How can a small helical protein cover an oily patch while also satisfying the charged and polar groups around it? That is the problem posed by a bacterial HTH asnC-type domain-containing protein, where leucine, valine and isoleucine side chains lie beside glutamate and serines.

Target sequence: MQLDTISWKILAQLQQDGRASYASIARSVSMSLPAVTERIKRLEEQGIIKGYRAIIDESKLGRGLTVFIHLSTPASRYKDLLSQAEQLDAIRECHHIAGEGSFIIRALISSVQELEPLIEVLSEFGETKSSIVLSSPLLKTTVSP

Starting minibinder, 63 residues: SRRMYEEAADAAERGARRYGSQALRILADGFRWLLRKGNTFMLRILYSWFQEVLPYERRKAAQ

Predicted structure:
Amino acid sequence: MQLDTISWKILAQLQQDGRASYASIARSVSMSLPAVTERIKRLEEQGIIKGYRAIIDESKLGRGLTVFIHLSTPASRYKDLLSQAEQLDAIRECHHIAGEGSFIIRALISSVQELEPLIEVLSEFGETKSSIVLSSPLLKTTVSP
Amino acid sequence: SRRMYEEAADAAERGARRYGSQALRILADGFRWLLRKGNTFMLRILYSWFQEVLPYERRKAAQ
């Protein structure tokens, strides 16, 4: 399903500033306040807008080391692995990827004291290979037509 | 060897200050902590990362 031009303009405003008032959005897209309000509600009901959140720069909180961890795990261990991963705050993402029982995990850490138990826990589920992130020069978070 | 990791800790510390690198600061502190603990397995991991991070920071600063 394709979105019309108005919906894309509204989405552009909200992606620039999720705290933009509906009145300011209405002025920007030349619509009435009730019309913008209804259109945004529809975008939310359709699941196109999944929610609103503050975007945090975690490096300014001392979490300056990003690591990707590849882990090979037997299928019988998947539930236990995910349960453990949910309990480790350093784990930010866990993806089940194609291949031999493979997961790719993104972790943010502020100290090696945090990293050691993370590796110990994950290693119980299989072999791990870790890749440190040197930089993230491109992180696209917005969508446009 | 222990001396290799001590030298890496010192180099990471100097690099963290020179380049303003949080990654090198974390590695430097990590080397010193792991050396006190005697955790050779984790020291090898950190050393591998150190060998990637320091040259990268040096190249970035030269641009």

All structures and binding outcomes here are computed, and none is measured in a laboratory. Edits are always made to the binder, and every residue mentioned from 59 upward belongs to the target.

Q22, in the binder's second helix, hydrogen-bonds to the backbone of target S59 and rests against G64. Does Q22N represent an improvement in binding?

Result: No, predicted binding is about the same. N22 only grazes S59, G62 and G64, which suggests that the lost hydrogen bond contributes little. The starting design remains the running best.

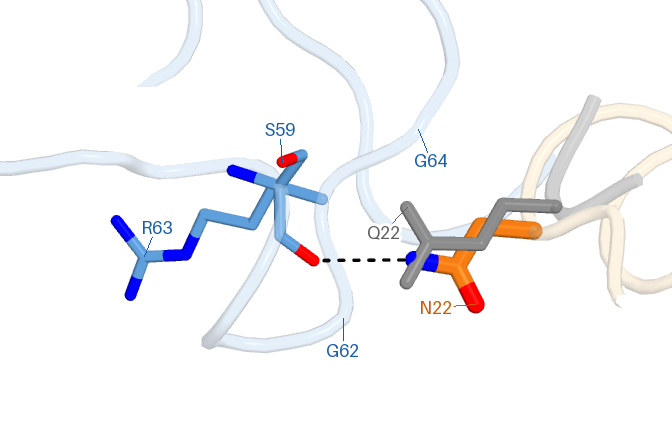
Q22N beside target S59, G62, R63 and G64, with the old side chain gray, the new one orange and target residues blue. Throughout, dashed lines are the polar contacts of just the one model drawn; the text goes by what most predictions agree on, which may be fewer bonds.

In the third helix, L46 touches target V112, while I45 has no steady partner. Good or bad for binding: I45P with L46V?

Result: Bad, by prediction. V46 still reaches V112, and P45 gains no partner. Proline may disturb the helix, though the shorter valine could share the blame.

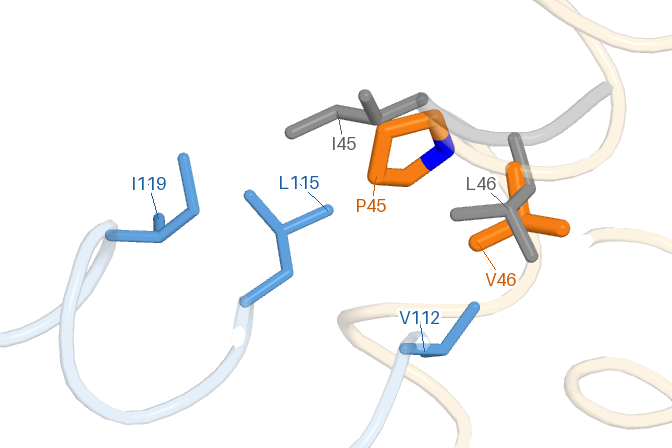
L46V and I45P near target V112, L115 and I119.

L34, in the second helix, leans on V112, and E52, in the third, brushes L134. Is binding impaired by L34N with E52K?

Result: Yes, predicted binding is impaired. N34 hydrogen-bonds to E116 and K52 stays peripheral, but binder W33 loses V112 and I26 loses G64. The new bond may not repay the lost packing.

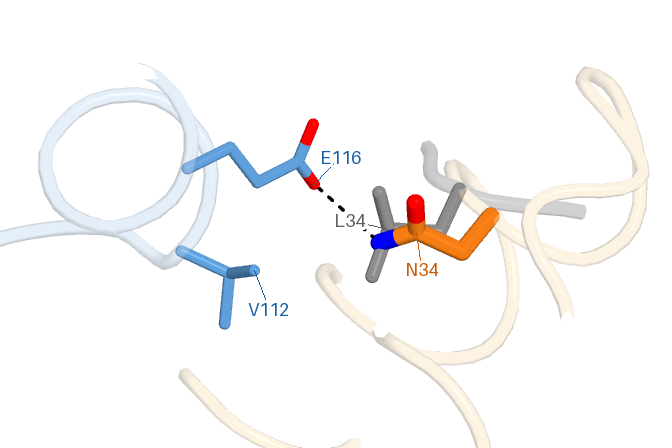
L34N near target V112 and E116.

L34 meets V112, and V53, in the third helix, meets I132. Is L34W with V53F better, worse or the same as the running best?

Result: About the same, as modelled. W34 spans V112, L115 and E116, and F53 reaches I132 and L134. Neighbouring W33 loses Q113 and E116, however, so gains and losses may cancel.

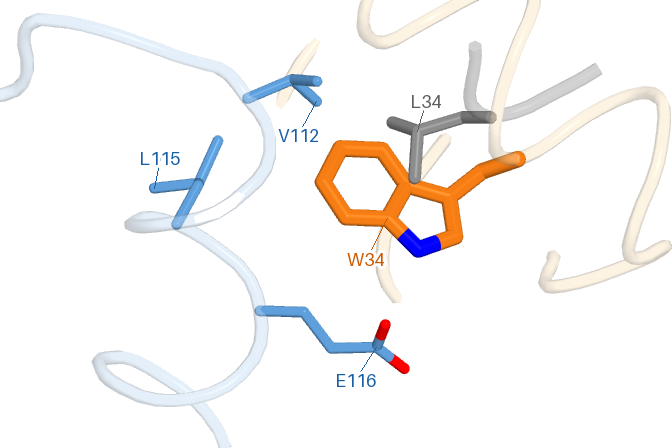
L34W with target V112, L115 and E116.

Return to Q22, bonded to the S59 backbone, and E52, at the fringe of L134. How does Q22H with E52R bind compared with the running best?

Result: It is expected to bind about as well. H22 bonds to the G62 backbone instead and keeps G64, while R52 settles against L134. These edge contacts appear to matter little.

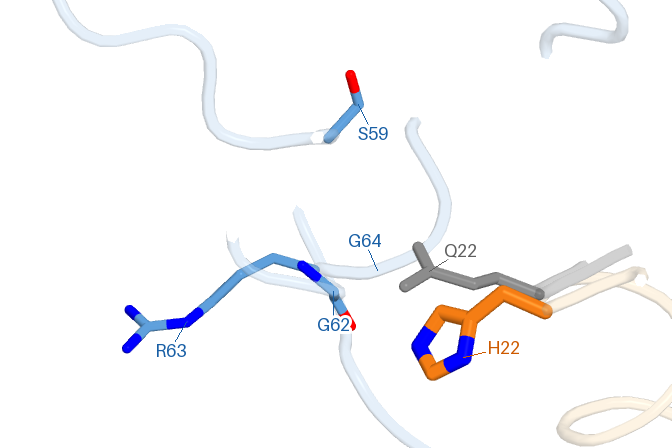
Q22H beside target S59, G62, R63 and G64.

Both L34 and L46 lie against V112. Does L34N with L46Y improve binding?

Result: No, computed binding is roughly unchanged. Both new residues hydrogen-bond to E116, and Y46 also lies against L115. Tyrosine may compensate for the loss of L34, but neither edit is tested alone.

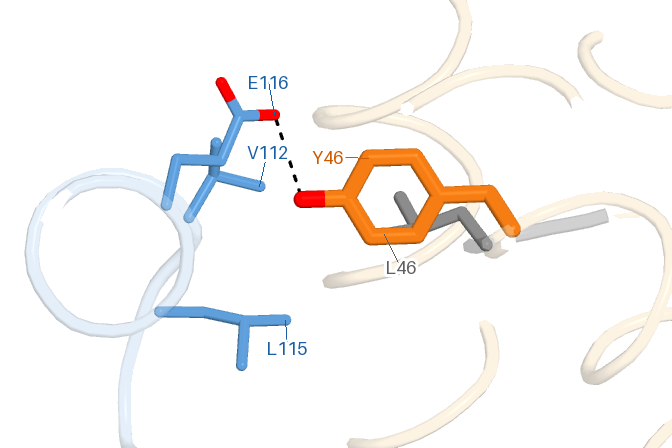
L46Y with target V112, L115 and E116.

W49, in the third helix, nestles among L65, V67, L115, S130 and I132, and V53 also touches I132. Is W49K with V53I good or bad for binding?

Result: Bad, by a large predicted margin. The binder cannot be placed reliably, so its new contacts are unknown. The likely cause is a charge replacing a broad ring in mostly nonpolar surroundings, though V53I may contribute.

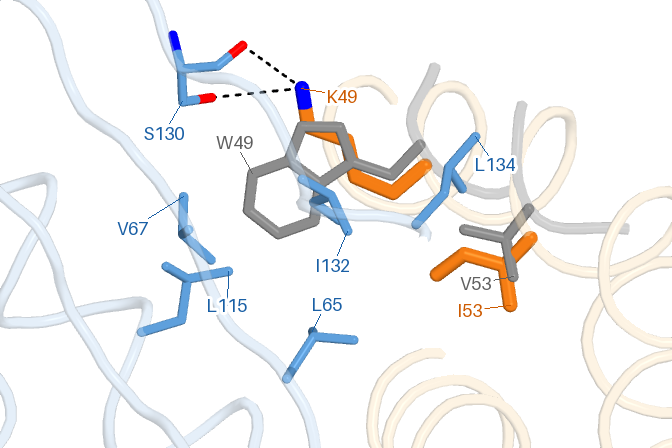
W49K and V53I with target L65, V67, L115, S130, I132 and L134.

N39, in the loop between these helices, hydrogen-bonds to E116, while E52 skims L134. Is binding impaired by N39F with E52D?

Result: Yes, in the prediction. F39 touches E116 but cannot replace the hydrogen bond, binder K37 loses its salt bridge to E116, and D52 makes only glancing contacts. Depriving the glutamate of polar partners is probably costly.

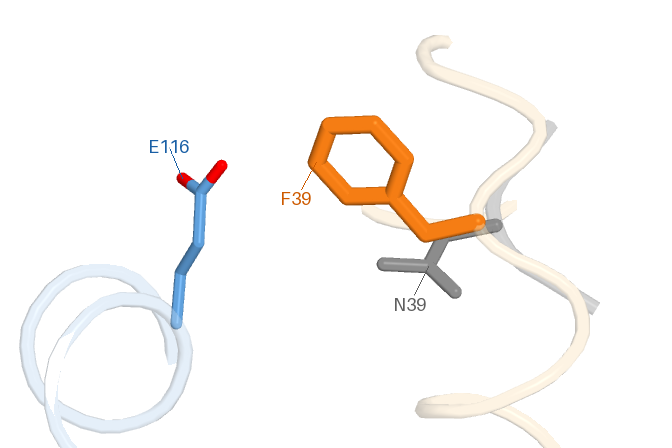
N39F beside target E116.

Consider again L34 on V112 and V53 on I132. Is L34F with V53M better, worse or the same as the running best?

Result: Worse, as computed. M53 reaches I132 and L134, while F34 trades V112 for E116, which W33 no longer touches. Leaving V112 may be the cost, since the tolerated tryptophan at 34 keeps that contact.

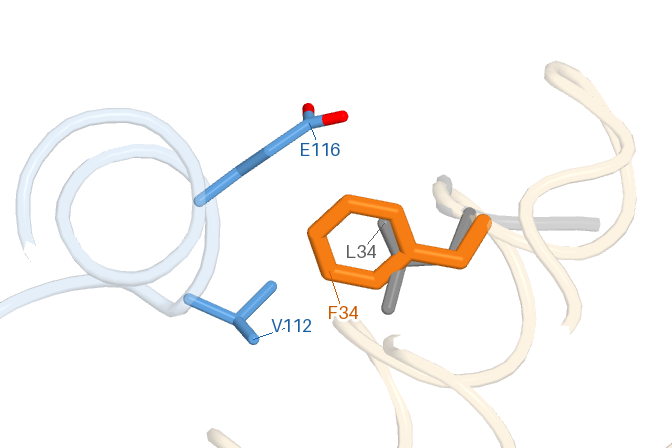
L34F near target V112 and E116.

G30, in the second helix, sits just within reach of V112. How does G30V bind compared with the running best?

Result: Far more weakly, by prediction, and no dependable arrangement emerges. Glycine has no side chain, so it plausibly lets the helix approach more closely than a branched valine can.

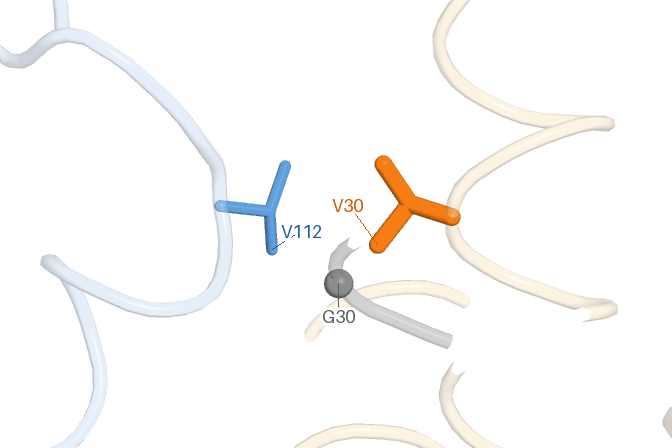
G30V beside target V112.

F41, early in the third helix, makes only faint contact with I119. Does F41R represent an improvement in binding?

Result: Yes, a predicted improvement, and F41R enters the running best. R41 hydrogen-bonds to S123 and T128, and K37 now also rests against E116. The long, polar arginine apparently uses hydrogen-bonding partners that phenylalanine cannot.

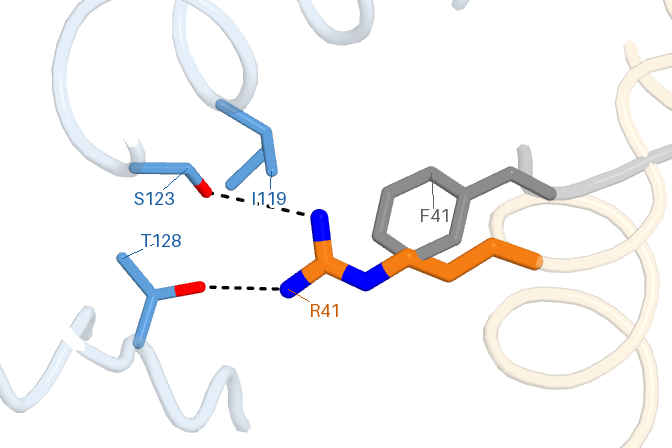
F41R with target I119, S123 and T128.

R41 now bonds to S123 and T128, and Y56, farther along its helix, lies on L134. Good or bad for binding: R41E with Y56G?

Result: Bad, as modelled. Neither new residue holds a steady contact, although E52 moves against L134. Two contact points vanish together, so their shares of the loss cannot be separated.

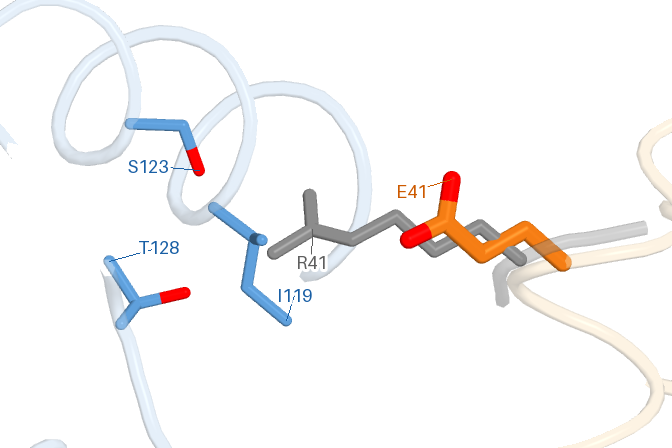
R41E with target I119, S123 and T128.

A23, in the second helix, scarcely reaches L65, while W49 contacts V67, L115, S130 and I132. Is binding impaired by A23F with W49F?

Result: Not at all; predicted binding is enhanced, and both edits are carried forward. F23 covers L65, I132 and L134, F49 lies along S130, S131 and I132, and binder I45 gains I119. Two rings may cover this surface better than one tryptophan, though neither edit can be credited alone.

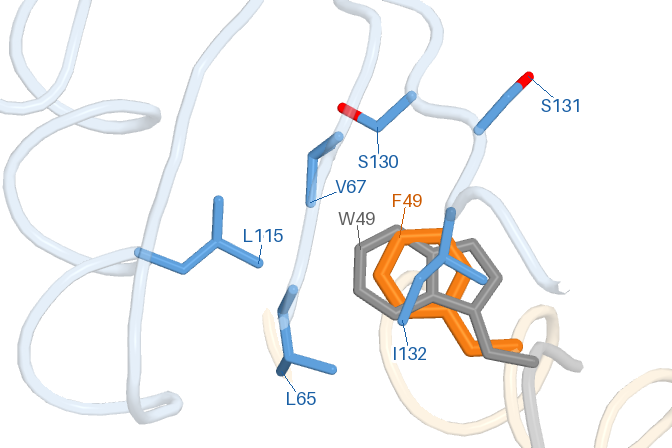
W49F among target L65, V67, L115, S130, S131 and I132.

Y56 still rests on L134. Is Y56I better, worse or the same as the running best?

Result: Far worse, in the prediction. I56 also rests on L134, so the contacts do not explain the drop.

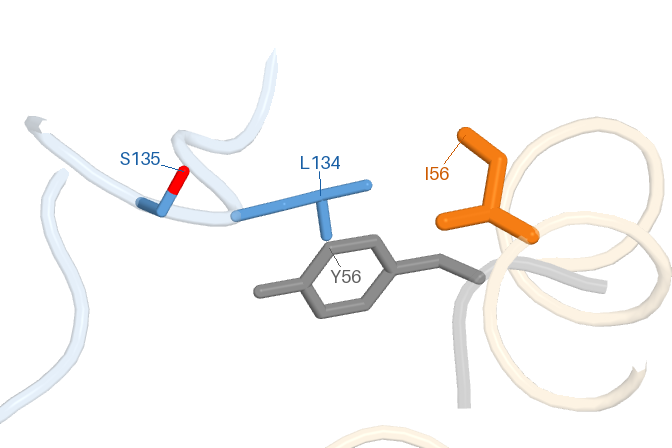
Y56I beside target L134 and S135.

L34 continues to touch V112. How does L34E bind compared with the running best?

Result: It is expected to bind more weakly. E34 keeps V112 but brings its negative charge near E116, while W33 loses V112 and R41 loses its bond to S123. Repulsion probably unsettles the surrounding interface.

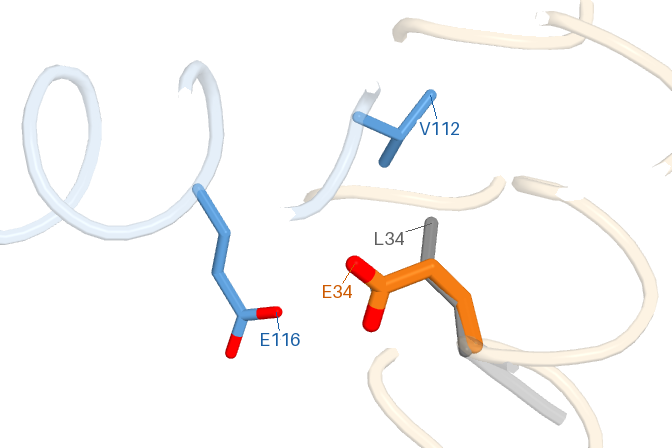
L34E near target V112 and E116.

Take Y56 on L134 again. Does Y56L improve binding?

Result: No, it is a large predicted regression. L56 hardly reaches L134. Together with the isoleucine trial, this suggests that hydrophobicity is not enough, and that tyrosine's ring or hydroxyl matters.

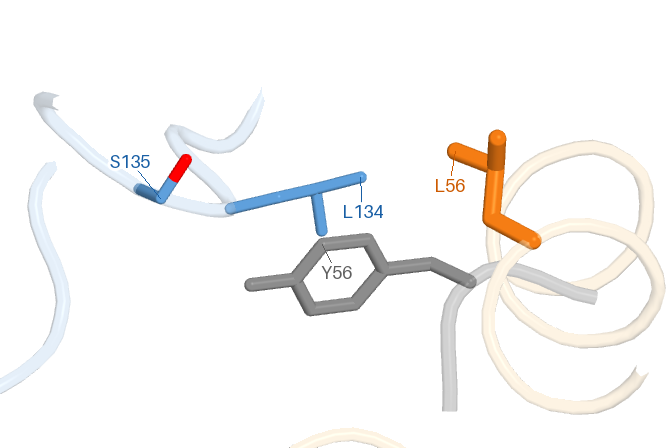
Y56L beside target L134 and S135.

L34 sits against V112, and E52 lightly brushes L134. Is L34P with E52I good or bad for binding?

Result: Very bad, as computed, with no trustworthy placement of the binder. Proline lacks the backbone hydrogen that a helix needs and may distort the second helix, although E52I cannot be cleared.

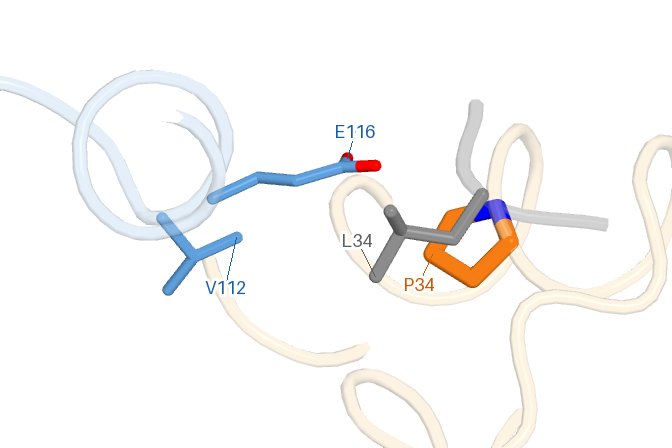
L34P near target V112 and E116.

In the second helix, I26 touches L65, and W33 covers V112, Q113 and E116. Is binding impaired by I26V with W33Y?

Result: No, modelled binding is enhanced, and both edits join the running best. V26 contacts L65 and S111. Y33 gives up V112 but keeps Q113 and E116, adding a hydrogen bond to the glutamate. That extra polar partner plausibly helps, though the gain belongs to the pair.

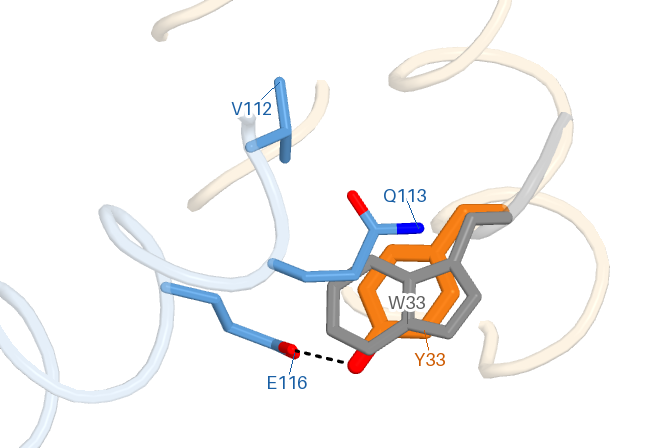
W33Y with target V112, Q113 and E116.

K37, in the second helix, forms a salt bridge with E116, and M42, in the third, fits against L115, E116 and I119. Is K37Y with M42R better, worse or the same as the running best?

Result: Far worse, by prediction, and the bound arrangement is uncertain. Removing the lysine's salt bridge and putting a charge beside nonpolar L115 and I119 are both plausible causes.

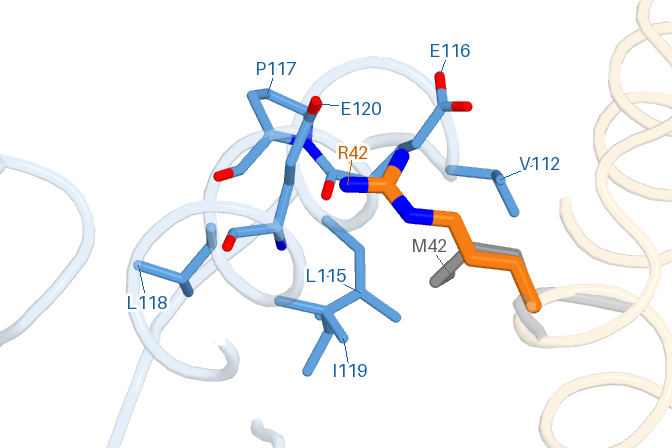
M42R laid onto the earlier design's pose, with target V112, L115, E116, P117, L118, I119 and E120.

The overall best design carries A23F, I26V, W33Y, F41R and W49F. It is predicted to bind far better than the start, with a confidently modelled interface.

Final sequence: SRRMYEEAADAAERGARRYGSQFLRVLADGFRYLLRKGNTRMLRILYSFFQEVLPYERRKAAQ

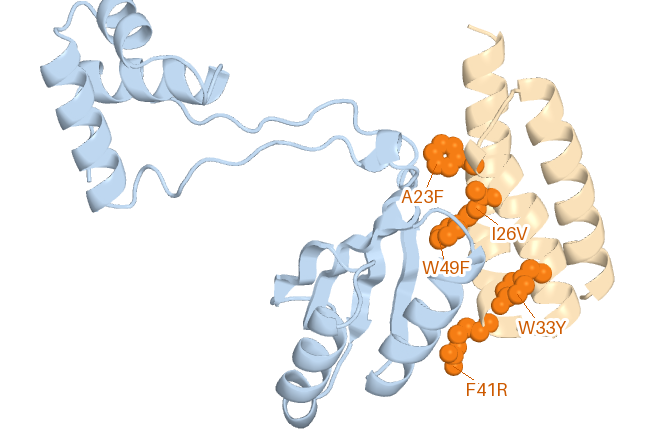
The whole final complex, with the target pale blue, the binder pale orange and side chains that differ from the start as orange spheres.

What, then, does this target want? Over its strands and the adjoining L134, the predictions favor aromatic side chains: binder F23 and F49 as a pair, and tyrosine at 56, with V26 and V53 alongside. Against the target helix bearing V112, L115 and I119, the favored design keeps nonpolar L34, M42 and L46, with glycine at 30 apparently leaving room. It offers target E116 a salt bridge from K37 and hydrogen bonds from Y33 and N39, while a long donor, R41, reaches S123.

The predictions disfavor negative charge at 34, valine at 30 and aliphatic replacements for Y56. Less certainly, because the edits come in pairs, they also argue against proline in the contacting helices, positive charge at 42 or 49, and taking polar partners away from E116.